# Reshaping a minibinder against a Chryseobacterium YCII-related protein

The surface this binder covers, on a YCII-related domain-containing protein from Chryseobacterium, runs along a helical face and takes in neighbouring loop and strand residues. The binder is a 73-residue miniprotein that lays its first two helices across it.

Target sequence: MLNMKTFICLLRTEPERLTQTQIEKLGSLWKMFISRMIQNNQLLEIDIFREPGAVIREDHRPFFGYYSDEYKTSVTGFIKISCENLEAAIALCNIMPTISAGGTIEVRELQEAKIF

Starting binder: SKRNARIARKLLILMLLAYKDYRRRTGKDGSGILTFFKNDAKEFADDTKDEDVKAVANEFIRKADKLLEEIKK

Co-folded model of the target and the binder:
């Protein structure tokens, strides 16, 4: 019996000023990826964040901007996918354009919150 | 499906935002990018069997054509 789980894929990119060619290439890669995910009914949600945002820390004062990790990348969007297990989710994330563009993807299984 | 159409629309909106950002950053009209994205949307519309997705892609194509006409010399 196939049990599908929900994974969130946090897309981490470095803010960059892209050339025309880079914009065209990434657009095509995203179109191909989304087309395949729609065909397989595995894409649950995708959102890209409107910039800038705010980071609130222990002092409760907002910093307006992105929270950047030690490699100067920030979460700029996310994709929710339906997969059988973490290994399948990782395989799908490895073909996402984010990796080809030099970004990283953090993959986490969502806990089933509706039980409560 | 309406979910697939919503997702496709988000992709196409992201493309438009990238196009607009390019114009703002560079001062160029971005007609090459817009033409490239229009062709992507045509392939998207041709490849899908989802009529809701096809409709979204076709609306993007019409919008891109309108913007390209506004850019004309």

All structures and outcomes here come from computation, with no assay behind them. Each round is compared with the parent, the best design so far, and changes always refer to the binder.

## Round 1

D40L replaces an aspartate in the second helix that hydrogen-bonds to target Ser28 and lies against Lys31. Provided it is present, the binder's hold is predicted to tighten greatly, and this design becomes the parent.

Leu40 rests on target Gly27 and Ser28, and binder Phe36 now reaches Ser28 too. Glycine leaves an exposed patch on a helix, which leucine probably covers at less cost than a carboxylate that must shed water.

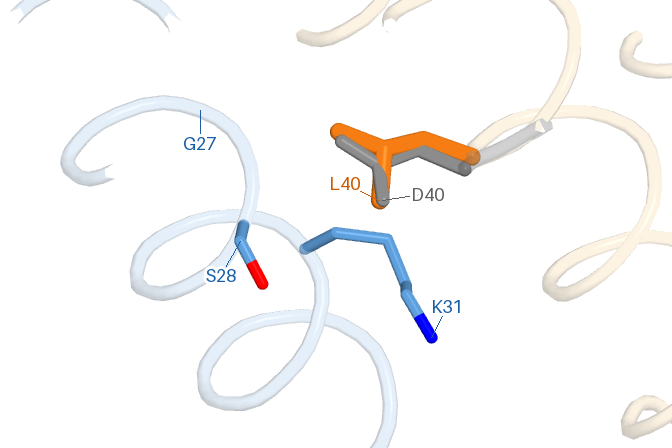
D40L beside target Gly27, Ser28 and Lys31, with the old side chain gray, the new one orange and target residues blue. Only one of the repeated predictions is pictured each time, with dashes for its possible hydrogen bonds; the discussion ignores those that don't recur across predictions.

## Round 2

R25L, F36Y and F37I come together. Arg25 lies along target Arg17 and hydrogen-bonds to the Leu18 backbone, Phe36 covers target Glu24 and Ser28, and Phe37 meets target Ile23. Predicted affinity worsens sharply, so the parent stays.

No reliable complex emerges. Losing a hydrogen bond and reshaping both aromatics could each contribute.

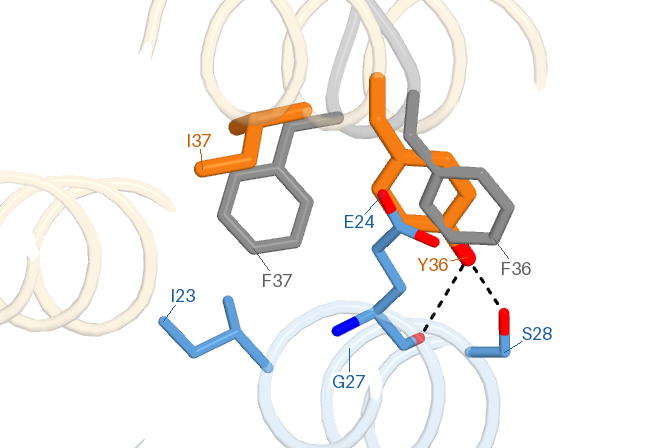
F36Y and F37I near target Ile23, Glu24, Gly27 and Ser28.

## Round 3

F37L alters the contact with target Ile23, and E43Q neutralizes a glutamate paired with target Lys31. Placed in the parent, they shift modelled binding very unfavorably and are dropped.

Leu37 makes no lasting contact and Gln43 only grazes Lys31. Binder Met15 and Phe36 also slip off target Gly27 and Ser28. Shorter reach and the lost salt bridge may share the blame.

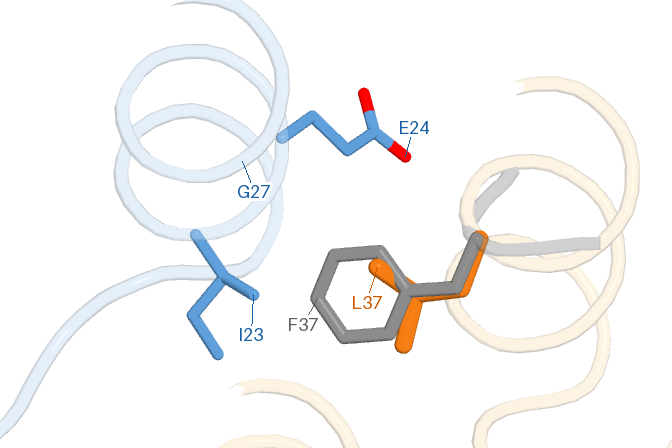
F37L with target Ile23, Glu24 and Gly27.

## Round 4

F37S, on its own, removes the ring that meets target Ile23. When it is introduced, the predicted complex is weaker, and Phe37 is retained.

Ser37 has no stable partner on the target, and binder Leu40 trades target Ser28 for Lys31. With the isoleucine and leucine variants, this suggests that the position needs the ring's size and shape as well as its hydrophobicity.

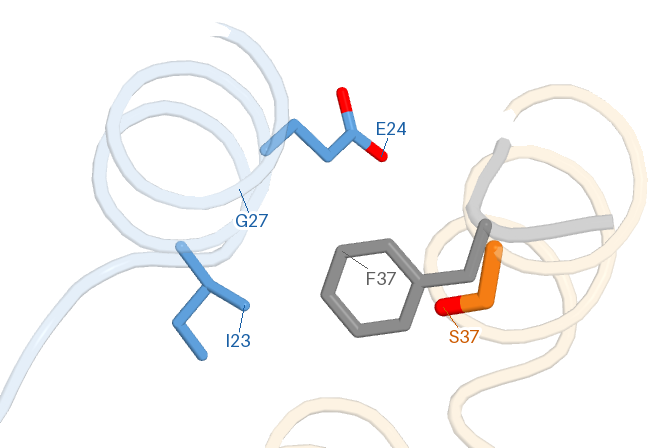
F37S with target Ile23, Glu24 and Gly27.

## Round 5

Here Y22P, R25K and L40I are examined. Tyr22 lies on target Gln20 and Ile23, Arg25 engages target Arg17 and Leu18, and Leu40 covers target Gly27 and Ser28. Computed binding is greatly diminished, and none is kept.

The binder cannot be placed with confidence. Proline inside a helix is an obvious suspect, though the other changes are not cleared.

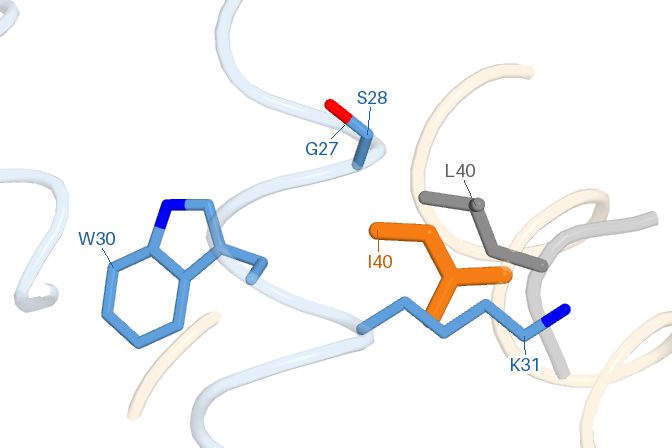
L40I among target Gly27, Ser28, Trp30 and Lys31.

## Round 6

K10Q changes a lysine that lies against target Ile46 and Asp47, hydrogen-bonding to the former's backbone and forming a salt bridge with the latter. With it present, the predicted grip holds about steady, and the parent stands.

Gln10 still touches both residues but hydrogen-bonds to the target Ile48 backbone. The salt bridge seems dispensable when another long polar side chain can engage the strand.

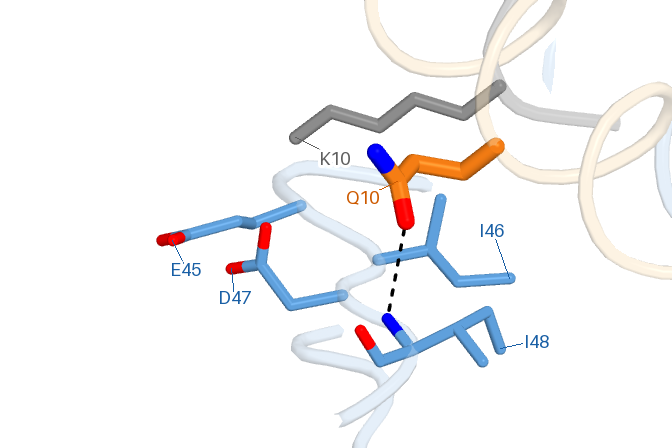
K10Q beside target Glu45, Ile46, Asp47 and Ile48.

## Round 7

N4D, L14V and M15I alter first-helix residues that touch target Ile38, Ile48 and Gly27, respectively. Expected affinity falls steeply, and the set is discarded.

There is no trustworthy docked structure to inspect. Valine and isoleucine branch close to the backbone and reach less far than the residues they replace, which may spoil the fit, as might the new charge near Ile38.

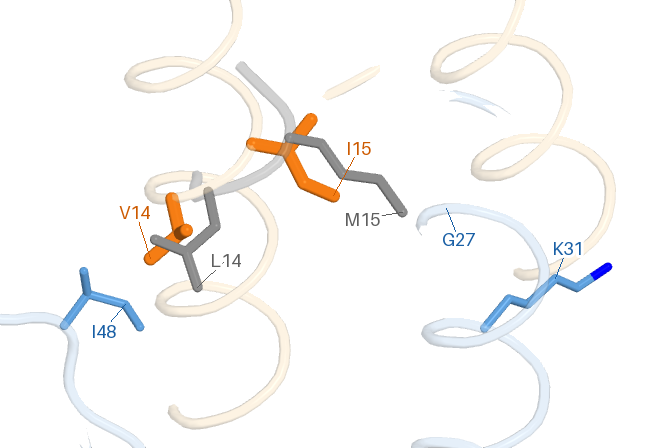
L14V and M15I with target Gly27, Lys31 and Ile48.

## Round 8

I7R replaces an isoleucine nestled against target Leu43 and Leu44. In the parent, it shifts predicted binding far in the unfavorable direction, so Ile7 stays.

The modelling no longer settles on a complex. A long, charged side chain probably cannot be accommodated in this hydrophobic spot.

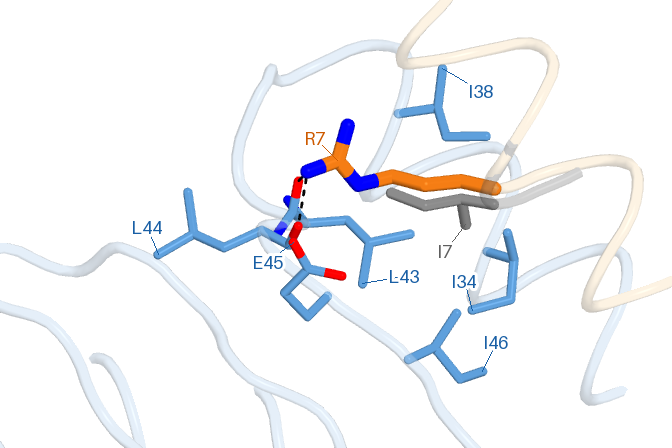
I7R amid target Ile34, Ile38, Leu43, Leu44, Glu45 and Ile46.

## Round 9

R3K, I7V and I33M arrive together. Arg3 hydrogen-bonds to target Asn41 and leans on Leu44, Ile7 touches target Leu43 and Leu44, and Ile33 meets target Gln20 and Ile23. The modelled complex is weaker, and the parent is unchanged.

Lys3 loses the hydrogen bond and merely brushes the target, Val7 keeps only Leu43, and Met33 preserves the old contacts. The thinner contact at positions 3 and 7 is the likelier cause.

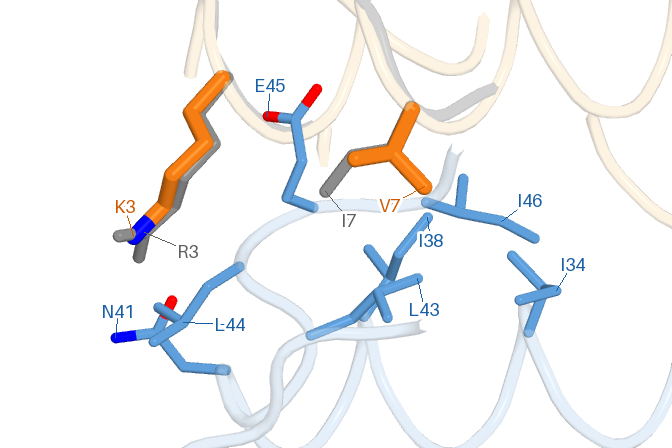
I7V and R3K near target Ile34, Ile38, Asn41, Leu43, Leu44 and Ile46.

## Round 10

Next are R25K, at the contact with target Arg17 and Leu18, I33V, against target Gln20 and Ile23, and L40V, over target Gly27 and Ser28. Predicted binding is much diminished, and all are dropped.

No dependable binding mode appears. Each change looks conservative, but all trim side chains, perhaps leaving too little to grip with.

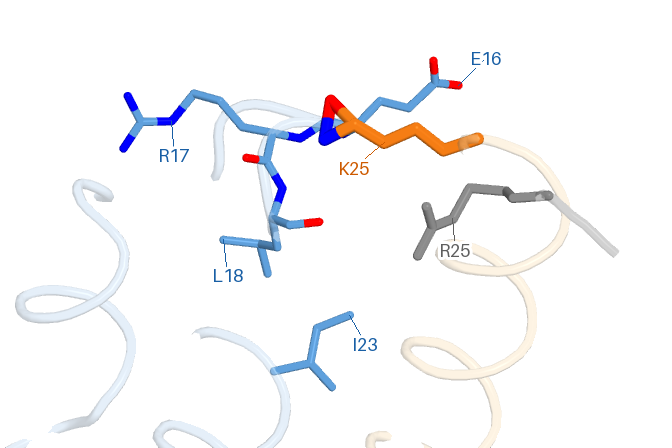
R25K near target Glu16, Arg17, Leu18 and Ile23.

## Round 11

Y22E removes the ring on target Gln20 and Ile23, and R25H replaces the arginine bonded to the target Leu18 backbone. With both present, the hold is predicted to loosen greatly, so the parent remains.

Target Arg17 now forms salt bridges with binder Glu22 and Asp21 and a hydrogen bond with His25, but the tyrosine's packing and the backbone bond are gone. Exposed charge pairs apparently make a poor exchange for them.

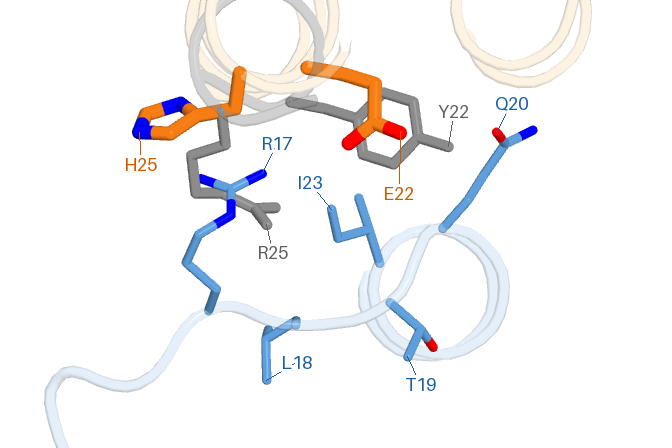
Y22E and R25H with target Arg17, Leu18, Thr19, Gln20 and Ile23.

## Round 12

R6S shortens an arginine that just skims target Leu44, and F44V removes a ring lying on target Lys31 and Ser35. Computed affinity worsens, and neither is carried forward.

Ser6 is out of contact, Val44 touches only Lys31, and binder Asn4 and Phe36 lose target Ile38 and Ser28. Valine may be too short or too poor a helix former, though R6S could also contribute.

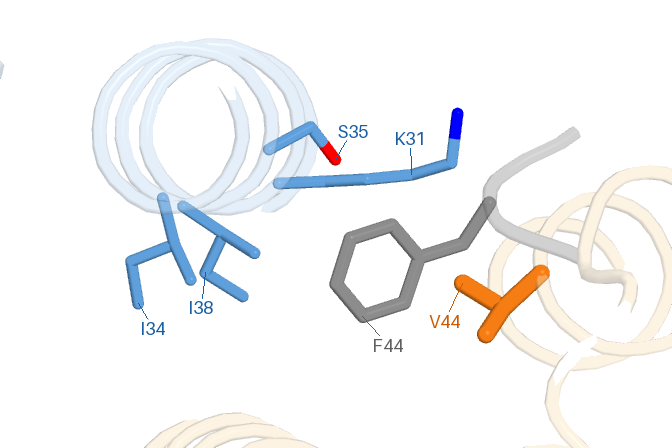
F44V beside target Lys31, Ile34, Ser35 and Ile38.

## Round 13

M15F changes the residue over target Gly27, and F44M the one on target Lys31 and Ser35. Placed in the parent, the pair shifts predicted binding favorably and gives the new parent.

Phe15 stays on Gly27, Met44 keeps Lys31, and binder Leu40 now touches Lys31 too. A flat ring may cover the glycine better, while flexible methionine may fit along the lysine. Neither change can be credited alone, but Met44, like Val44, lacks the Ser35 contact, so that contact seems expendable.

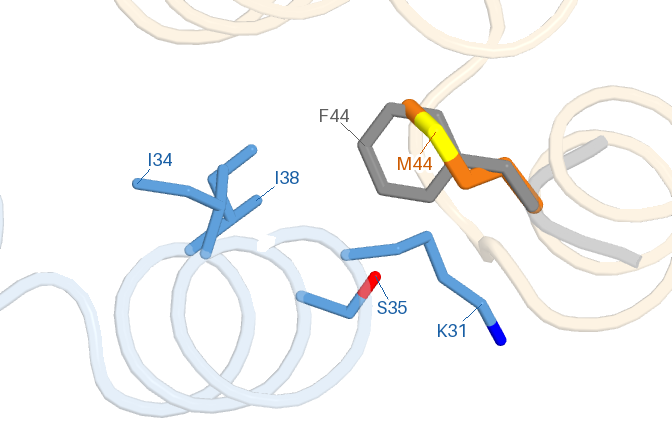
F44M beside target Lys31, Ile34, Ser35 and Ile38.

## Round 14

L14K puts a charge where leucine meets target Ile48, and R25A strips the side chain engaging target Arg17 and Leu18. The predicted complex is far weaker, and both are rejected.

The binder's placement becomes uncertain. Losing either the hydrophobic contact or the backbone bond could be responsible.

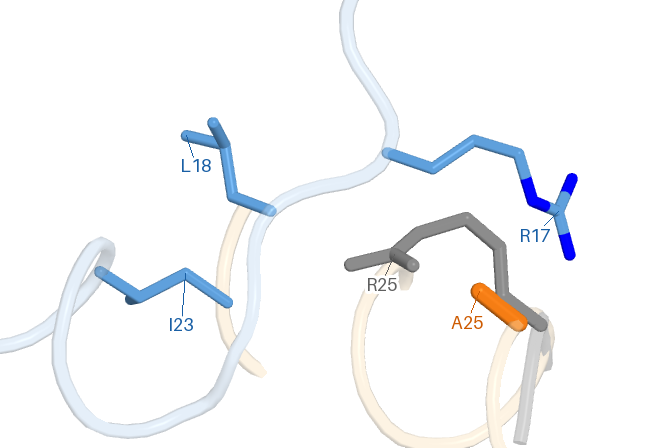
R25A near target Arg17, Leu18 and Ile23, with the variant laid onto the earlier design's pose.

## Round 15

I13A, D47E and K73Q alter residues in the first helix, second helix and tail, none in regular contact with the target. Modelled binding is enhanced, and this design becomes the parent.

Ala13 and Gln73 stay out of contact, while binder Glu47 forms a salt bridge with target Lys31. Glutamate's extra methylene plausibly supplies the reach, although the change is not isolated.

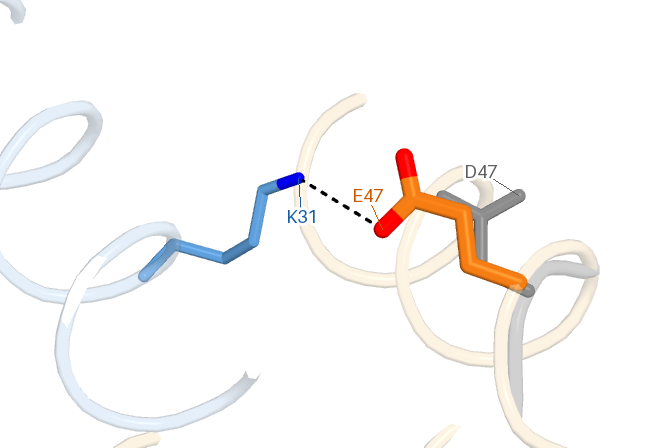
D47E with target Lys31.

## Round 16

K28E, in a loop, and A55E and R62A, in the third helix, change residues with no persistent target contact. The predicted hold stays about the same, and the parent is kept.

Binder Glu28 only grazes target Gln20 and the others remain out of contact, which probably explains the indifference, although binder Leu11 loses target Trp30.

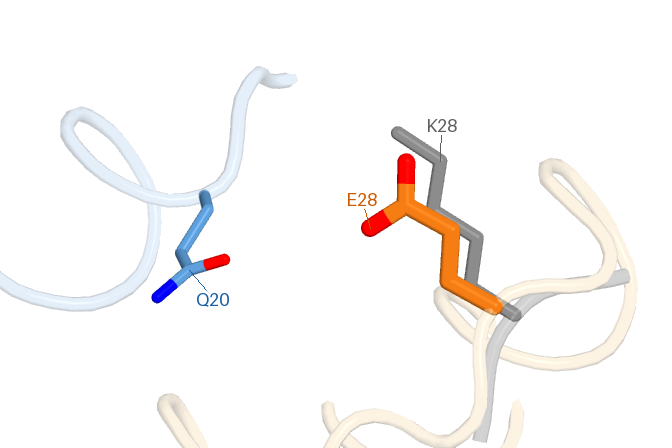
K28E with target Gln20.

## What this target wants

The best design comes from round 15 and carries I13A, M15F, D40L, F44M, D47E and K73Q. It is predicted to bind far better than the starting design, with a confidently modelled interface.

Final binder: SKRNARIARKLLALFLLAYKDYRRRTGKDGSGILTFFKNLAKEMADETKDEDVKAVANEFIRKADKLLEEIKQ

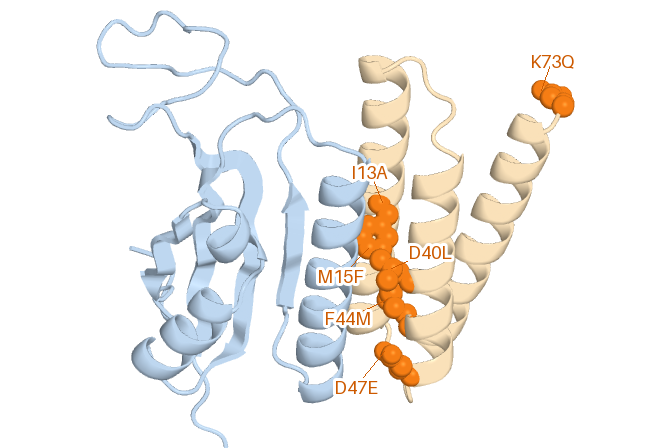
The final complex, with the target pale blue, the binder pale orange and side chains that differ from the start as orange spheres.

The predictions favor hydrophobic cover for the target's helix: binder Leu40 over Gly27 and Ser28, and Phe37 against Ile23, both supported by single changes. Binder Phe15, Tyr22, Ile33 and Phe36 extend that cover, and Leu11 rests on target Trp30, Lys31 and Ile34. Around Lys31, the favored arrangement is binder Met44 alongside it, with Glu43 and Glu47 pairing with its charge.

Toward the target's strands, the predictions favor nonpolar side chains at binder positions 7 and 14, while position 10 accepts lysine or glutamine. Binder Arg3 and Arg25 supply hydrogen bonds at the edges. Every design lacking Arg25 fares far worse despite its closeness to target Arg17, though each carries other changes.

The predictions argue against arginine at position 7 and a smaller residue at 37. Less directly, they argue against shortening other packing side chains, placing proline in a contact helix, or trading an aromatic contact for exposed salt bridges.